Substitutions in a nanobody against a DUF3785 domain-containing protein

The nanobody covered a set of beta strands and their neighbouring loops on its target, a DUF3785 domain-containing protein. This surface mixed negatively charged glutamates with aromatic and aliphatic side chains. All structures here were computer models, and all binding effects were predicted from them rather than measured.

Target sequence: MEQYTFSYDGKELVLHEGNCIEFYNDEEQPVEGLSLPQILQLLKEYPDVTFDLEYYNGACPSCLAGKEEKAKVFKFLAYNFSVYTLERQYVISSISKDKDATFSQMLKHGKVDNSYSVSVVVCPSCGDYSIEILECEV

Starting nanobody: EVQLVESGGGLVQPGGSLRLSCAASGYTVSDRANGWYRQAPGKGREFVAAILIGGDTYYADSVKGRFTISRDNSKNTVYLQMNSLRAEDTAVYYCAATPSDSLFRKYWGQGTQVTVSS

The predicted pose of the binder on its target:
Amino acid sequence: MEQYTFSYDGKELVLHEGNCIEFYNDEEQPVEGLSLPQILQLLKEYPDVTFDLEYYNGACPSCLAGKEEKAKVFKFLAYNFSVYTLERQYVISSISKDKDATFSQMLKHGKVDNSYSVSVVVCPSCGDYSIEILECEV
Amino acid sequence: EVQLVESGGGLVQPGGSLRLSCAASGYTVSDRANGWYRQAPGKGREFVAAILIGGDTYYADSVKGRFTISRDNSKNTVYLQMNSLRAEDTAVYYCAATPSDSLFRKYWGQGTQVTVSS
């Protein structure tokens, strides 16, 4: 079972398959060969994963933290990276341990033909999270 | 269909200014949270600024006081005014929007290059 653990504000947060509340793979151009366990493995292996605050209009759908207090802004932890594909098949990510070429170099040499944004958004209150994979038009 | 098109990037000297534009179609910019992100070579894409539905703005610590996000509803466009630019601001800048019915799903533009060098 793959999991990724990090600390925020003195609290340990654990991402695992059981607390991913939304996994969105681009409906028009879905990436093949990239799974949630693989994404968790990438986060675990990359030494420079740093979640930053992002600000949203809605509460966490799981715990609703801040909603009863009628908060006007909801804070979430977010990390974004890229994955590269060939004929929608996952090849490598921008944070892969073995990446040794830029997207442009791989594109020029025909090793990849597209890129996708992967957004990881975590509720700092309950640790539930979402993954969103969307095509980034080049 | 939602589309975002960034423009306004370029080469600028340290201390200089640029204004990025994000022309949106397929939705009204005042109906969603919109943001700017950036990605430098070898790094992950990082948050820069957001403007929420109610108009409140938020910034990454590294850009506070130097960058301003805004929108012009009549042009359906989101802007990023970048002042006092530094070499570490060099990156591809991406515009993003979230759907009004999902906090986590984002629409991305294709990016515009900003290069800050002497």
């Amino acid at each position: 079972m793959e999991q990724y653990t990090f600390s925020y504000d003195g609290k340990e947060l654990v991402l695992h398959e059981g607390n991913c509340i939304e996994f969105y793979n681009d409906e028009e151009q879905p990436v093949e060969g990239l799974s949630l366990p693989q994404i968790l493995q990438l986060l675990k292996e990359y030494p420079d994963v740093t979640f930053d605050l992002e600000y949203y209009n809605g509460a966490c759908p799981s715990c609703l933290a801040g909603k009863e207090e009628k908060a006007k802004v909801f804070k979430f932890l977010a990390y974004n990276f890229s994955v590269y594909t060939l004929e929608r098949q996952y090849v490598i990510s921008s944070i892969s341990k073995d990446k040794d070429a830029t997207f442009s170099q791989m594109l020029k040499h025909g090793k990849v033909d597209n890129s996708y944004s992967v957004s990881v958004v975590v509720c700092p209150s309950c640790g539930d999270y979402s993954i969103e994979i969307l095509e980034c038009e080049v | 269909e939602v589309q975002l098109v960034e423009s306004g990037g370029g080469l600028v000297q340290p201390g200089g200014s640029l204004r990025l534009s994000c022309a949106a179609s397929g939705y009204t910019v005042s109906d969603r949270a919109n943001g700017w992100y950036r990605q430098a070579p070898g790094k992950g894409r990082e948050f820069v600024a957001a403007i929420l539905i109610g108009g409140d703005t938020y910034y990454a610590d590294s850009v506070k006081g130097r960058f301003t996000i805004s929108r012009d509803n009549s042009k359906n466009t989101v802007y990023l005014q970048m002042n006092s630019l530094r070499a570490e601001d060099t990156a591809v800048y991406y515009c993003a929007a979230t759907p009004s019915d999902s906090l986590f799903r984002k629409y991305w533009g294709q990016g515009t290059q900003v290069t800050v060098s002497s």

Residues are numbered sequentially along each chain, not by an antibody scheme. At the start, the binder's CDR2 loop lay against target Tyr55, Tyr56, Asn57 and Val73, while CDR3 reached target residues including Tyr24, Glu54, Phe76 and Glu132. Each round made two substitutions in the working design, the best binder up to that point.

Round 1. When Ala33 to Gly and Arg105 to Lys were put into the binder, predicted affinity rose sharply. Position 33, in CDR1, only grazed target Asn57 before and after. In CDR3, Arg105 had rested against target Tyr24 and Glu132 and hydrogen-bonded to the tyrosine, whereas Lys105 made a backbone hydrogen bond to Glu132. These contacts did not explain so large a gain. Both substitutions were carried forward.

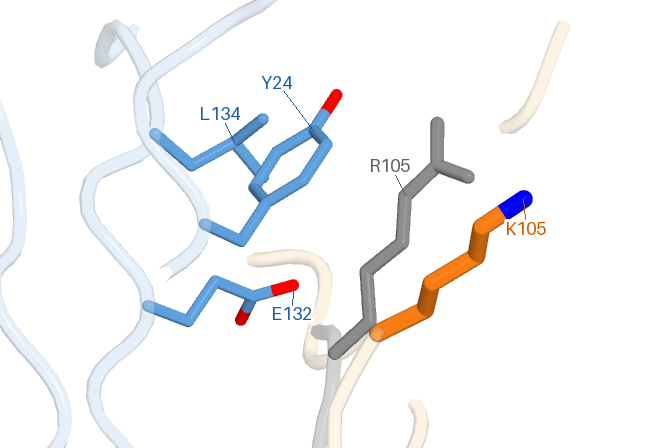
Arg105 to Lys, with the old side chain gray, the new one orange, and target Tyr24, Glu132 and Leu134 blue. In every panel, a dashed line is a polar contact in that particular model; the description keeps to bonds found in a majority of the models.

Round 2. The prediction for Thr98 to Arg with Asp101 to Ser was a large loss of binding. Of these CDR3 residues, Thr98 had leaned on target Tyr56, while Asp101 had no lasting contact. The variant could not be placed reliably on the target. Arginine's bulk or a change in loop shape without the aspartate may have contributed, and neither substitution was kept.

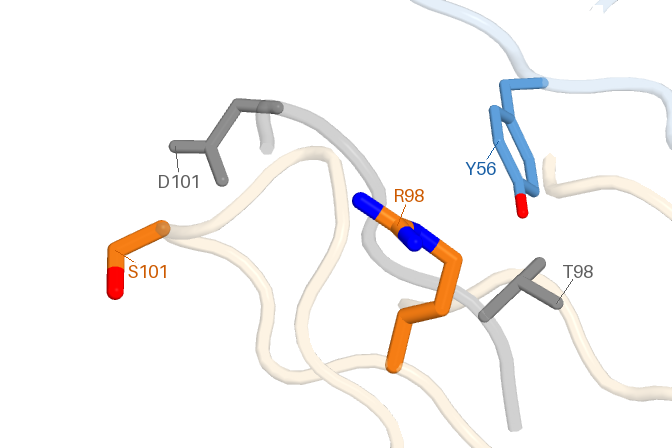
Thr98 to Arg and Asp101 to Ser, with target Tyr56.

Round 3. Judged against the working design, the variant with Pro99 to Ala and Phe104 to Leu had a far looser predicted hold. In CDR3, Pro99 had touched target Tyr56, and Phe104 had lain against target Ile21, Glu22 and Ser130. No dependable binding arrangement emerged, perhaps because leucine could not replace the broad aromatic ring. The pair was discarded.

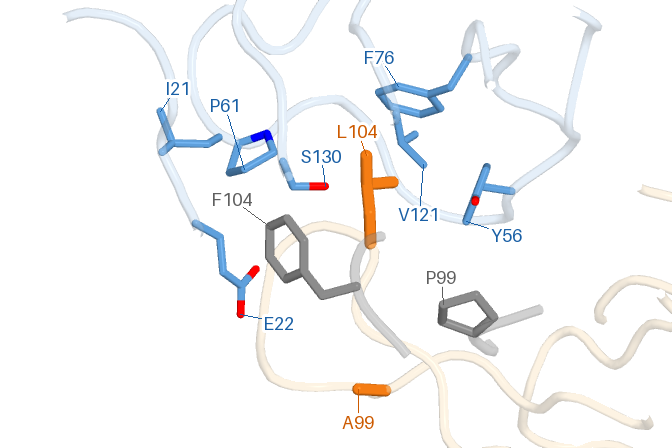
Phe104 to Leu and Pro99 to Ala, with target residues including Ile21, Glu22, Tyr56 and Ser130.

Round 4. According to the prediction, the variant with Thr98 to Arg and Pro99 to Ser bound about as well as the working design. Arg98 preserved the contact with target Tyr56 and added a hydrogen bond to the backbone of target Tyr55, while Ser99 gave up proline's contact with Tyr56. Binder Phe104 traded target Ile21 for Tyr56 and Pro61, and binder Leu52 left target Val73. Gains and losses seemed to cancel, and the working design stood. Arginine could evidently fit at 98, which shifted suspicion in round 2 toward Asp101 to Ser.

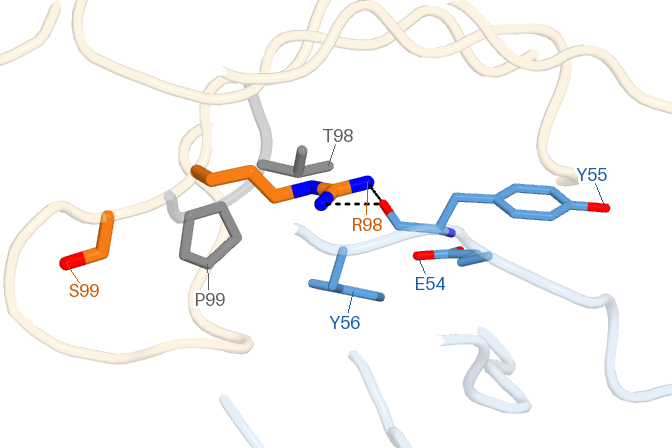
Thr98 to Arg and Pro99 to Ser, with target Glu54, Tyr55 and Tyr56.

Round 5. With Gly33 to His and Tyr58 to Val in place, predicted binding fell steeply. Binder Gly33 had skimmed target Asn57, and Tyr58 in CDR2 had covered target Tyr55 and Val73. The variant had no trustworthy pose and was dropped. Histidine may have crowded the interface, or valine may have been too short to replace the ring.

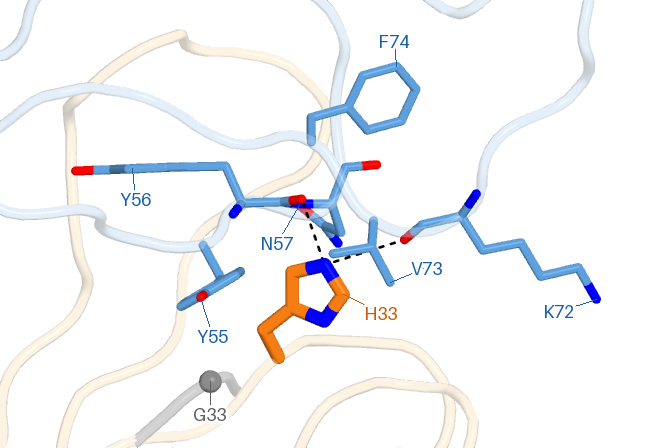
Gly33 to His, with target residues including Tyr55, Tyr56, Asn57 and Val73.

Round 6. Pro99 to Ser and Lys105 to Arg made the nanobody a stronger predicted binder. Ser99 lost proline's contact with target Tyr56. Where Lys105 had offered a backbone hydrogen bond, Arg105 formed salt bridges with target Glu22 and Glu132 and lay against Tyr24 and Leu134. Arginine's broad, flat, charged tip plausibly suited this acidic and aromatic patch. The pose also shifted: the backbone of binder Gly42 hydrogen-bonded to target Tyr46, and binder Phe104 exchanged target Ile21 for Tyr56 and Pro61. This variant became the working design.

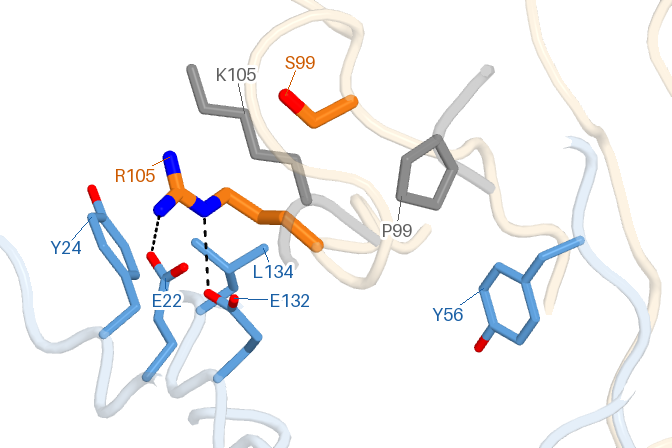
Lys105 to Arg and Pro99 to Ser, with target Glu22, Tyr24, Tyr56, Glu132 and Leu134.

Round 7. When Asp56 to Phe and Arg105 to Ala were introduced, computed affinity dropped sharply. Binder Asp56, in CDR2, had only brushed target Lys72. Alanine at 105 could not form arginine's salt bridges to target Glu22 and Glu132, making it the likelier cause, although the new complex was too uncertain to confirm this. Both were set aside.

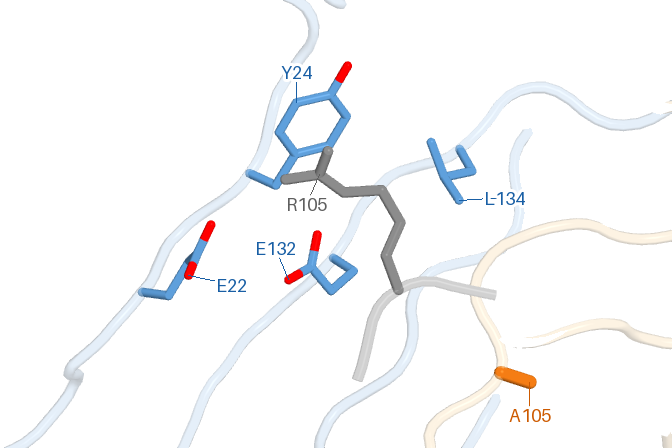
Arg105 to Ala, laid onto the earlier design's pose, with target Glu22, Tyr24, Glu132 and Leu134.

Round 8. The computed result for Leu52 to Met with Ser102 to Glu was a loss of binding. In CDR2, Met52 met the same target residues as leucine had: Tyr55, Tyr56, Asn57 and Val73. In CDR3, Ser102 had hydrogen-bonded to target Glu132, whereas Glu102 brought a negative charge close to target Glu22, suggesting repulsion. Binder Tyr107 also parted from target Leu134. The working design was unchanged.

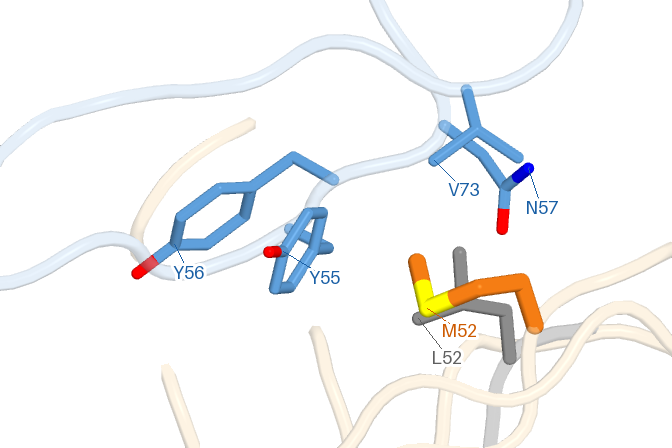
Leu52 to Met, with target Tyr55, Tyr56, Asn57 and Val73.

Round 9. Compared with the working design, the variant with Ile53 to Pro and Arg105 to Glu had a much weaker modelled grip. It found no convincing position on the target and was rejected. Binder Ile53 had touched target Asn57 and made a backbone hydrogen bond to it, which proline could have disturbed. Glutamate at 105 would probably have been repelled by the target glutamates that had paired with arginine.

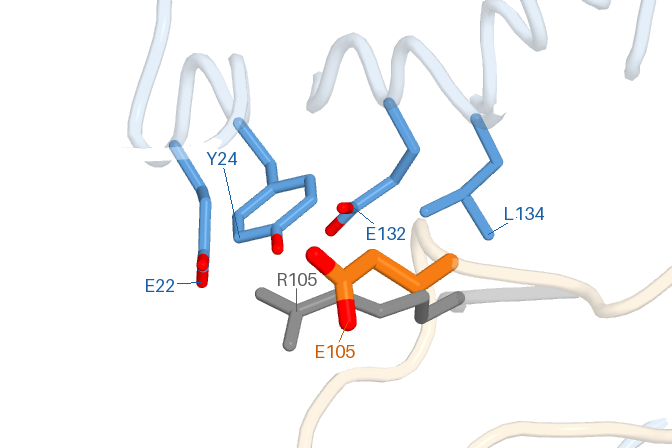
Arg105 to Glu, laid onto the earlier design's pose, with target Glu22, Tyr24, Glu132 and Leu134.

Round 10. The variant with Leu52 to Tyr and Tyr58 to Ser was predicted to bind far worse than the working design. Both original CDR2 residues had pressed against target Tyr55 and Val73. The new contacts could not be established, but a ring at 52 may have been too bulky, and serine at 58 offered little nonpolar surface. Neither was retained.

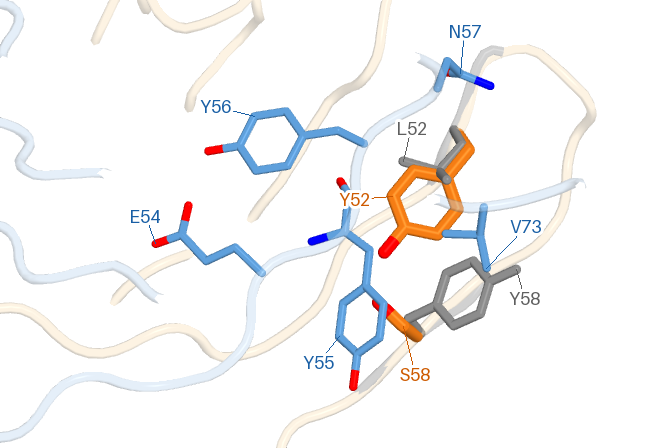
Leu52 to Tyr and Tyr58 to Ser, laid onto the earlier design's pose, with target residues including Tyr55, Tyr56, Asn57 and Val73.

Round 11. With Arg32 to Trp and Ser102 to Gly in place, modelled binding fell a long way. Position 32, in CDR1, made no persistent contact in either form. Gly102 lost serine's hydrogen bond to target Glu132 and the pose moved, with binder Leu103 reaching target Pro61 and binder Tyr107 leaving target Leu134. Glycine may have loosened CDR3, though an indirect effect of tryptophan remained possible. The pair was dropped.

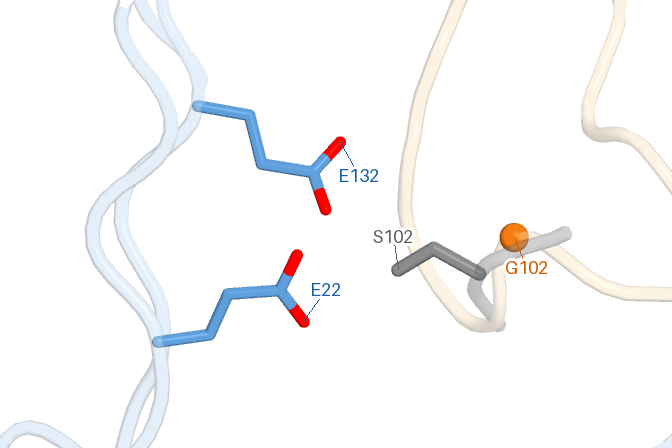
Ser102 to Gly, with target Glu22 and Glu132.

Round 12. Phe104 to Val and Lys106 to Val rendered the nanobody a far weaker predicted binder. Phe104 had nestled among target Tyr56, Pro61, Phe76, Val121 and Ser130. Lys106 had formed a salt bridge with target Glu54 and a hydrogen bond to Tyr56. Short, uncharged valines probably filled neither role, and the variant, which lacked a reliable pose, was discarded.

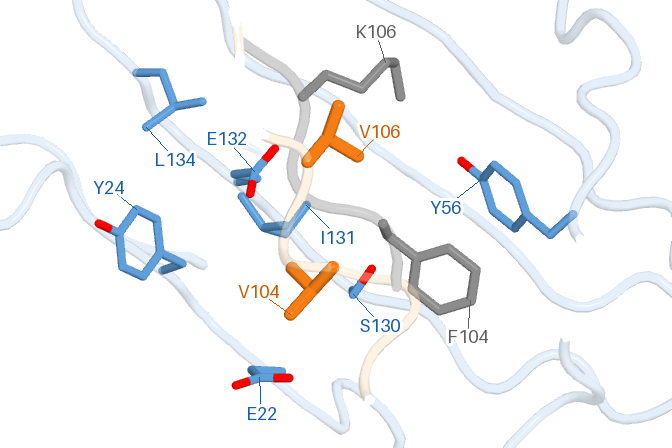
Phe104 to Val and Lys106 to Val, with target residues including Tyr56, Ser130 and Glu132.

Round 13. When Ile53 to Val and Phe104 to Tyr went into the binder, expected affinity fell greatly. Val53 preserved the interactions with target Asn57, and Tyr104 kept most of phenylalanine's neighbours, but both Tyr104 and binder Leu103 lost touch with target Tyr56. The added hydroxyl may have been costly in a largely nonpolar site, though the modest contact changes did not fully explain the drop. The working design stood.

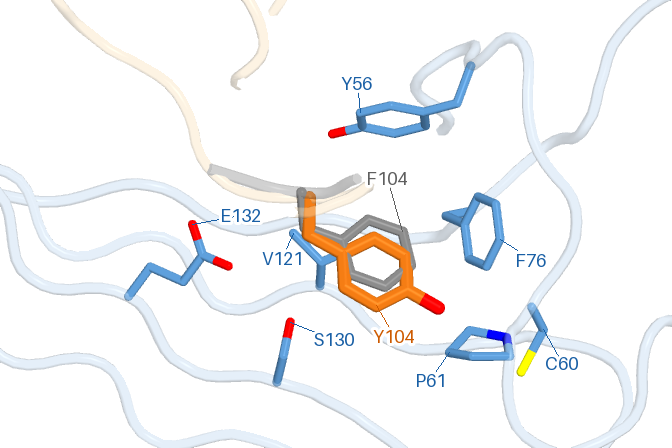
Phe104 to Tyr, with target residues including Tyr56, Pro61, Phe76, Val121 and Ser130.

Round 14. For Ser102 to Tyr with Phe104 to Gly, the prediction was a loss of binding. Gly104 merely brushed target Glu132, but in a shifted pose Tyr102 took over much of phenylalanine's site, meeting target Tyr56, Pro61, Phe76 and Val121. It gave up serine's hydrogen bond to Glu132 and made one to the backbone of target Asp128. This replacement ring may explain why the loss was smaller than in other rounds that removed Phe104. The variant was not adopted.

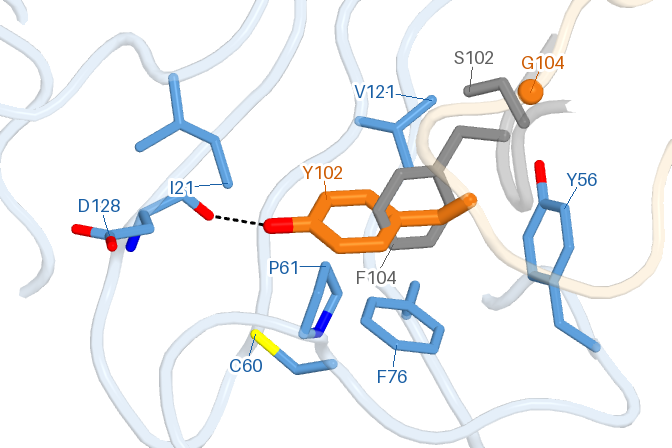
Ser102 to Tyr and Phe104 to Gly, with the old binder laid onto the new pose, among target residues including Tyr56, Pro61, Phe76, Val121 and Asp128.

Round 15. Against the working design, the variant with Leu52 to Phe and Arg105 to Met had a far looser predicted hold. Its placement was uncertain, and it was not kept. Phenylalanine may have crowded leucine's site beside target Tyr55 and Val73, while methionine had length but no charge to offer target Glu22 and Glu132.

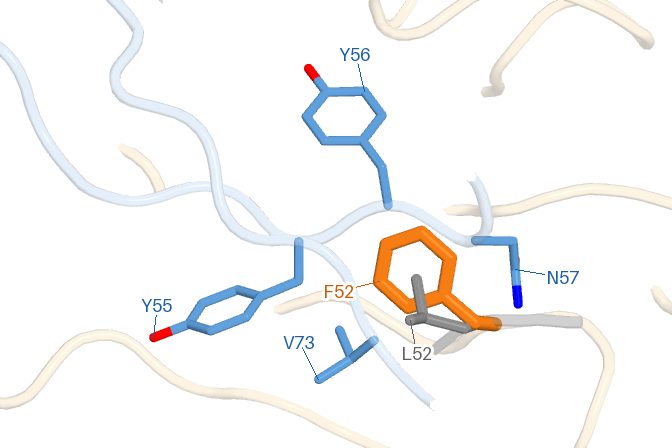
Leu52 to Phe, laid onto the earlier design's pose, with target Tyr55, Tyr56, Asn57 and Val73.

The best design overall came from round 6. It had a confidently modelled interface and was predicted to bind far better than the starting nanobody. Because position 105 had returned to arginine, its only net substitutions were Ala33 to Gly and Pro99 to Ser. Neither new residue made substantial target contact, so the pair may have acted through loop shape.

Final nanobody: EVQLVESGGGLVQPGGSLRLSCAASGYTVSDRGNGWYRQAPGKGREFVAAILIGGDTYYADSVKGRFTISRDNSKNTVYLQMNSLRAEDTAVYYCAATSSDSLFRKYWGQGTQVTVSS

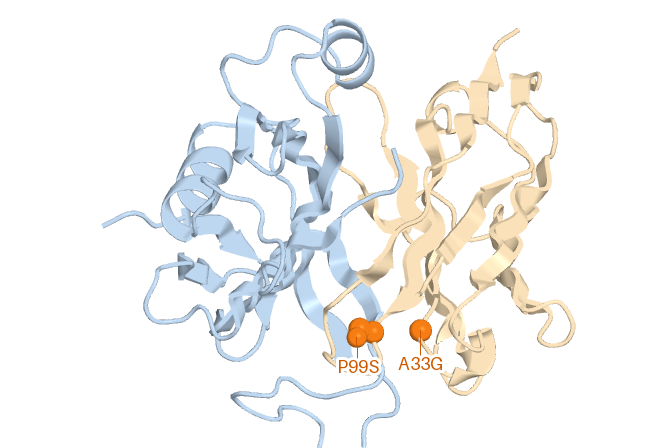
The whole final complex, with the target pale blue, the binder pale orange, and Ala33 to Gly and Pro99 to Ser marked by orange spheres.

Since substitutions came in pairs, the preferences at single positions are inferences. In CDR3, the predictions favored phenylalanine at 104 for the nonpolar patch around target Pro61, Phe76 and Val121. They also favored partners for the target's glutamates: binder Arg105 for Glu22 and Glu132, Lys106 for Glu54, and a small hydrogen-bonding Ser102 for Glu132. In CDR2, they favored the hydrophobic surface of Leu52, Ile53 and Tyr58 against target Tyr55 through Asn57 and Val73, with the small pair Gly33 and Ser99 in the other loops. They disfavored variants that put acidic residues at binder positions 102 or 105, removed the positive charge at 105 or 106, placed rings at 33 or 52, shortened Tyr58, or replaced Phe104, even with tyrosine.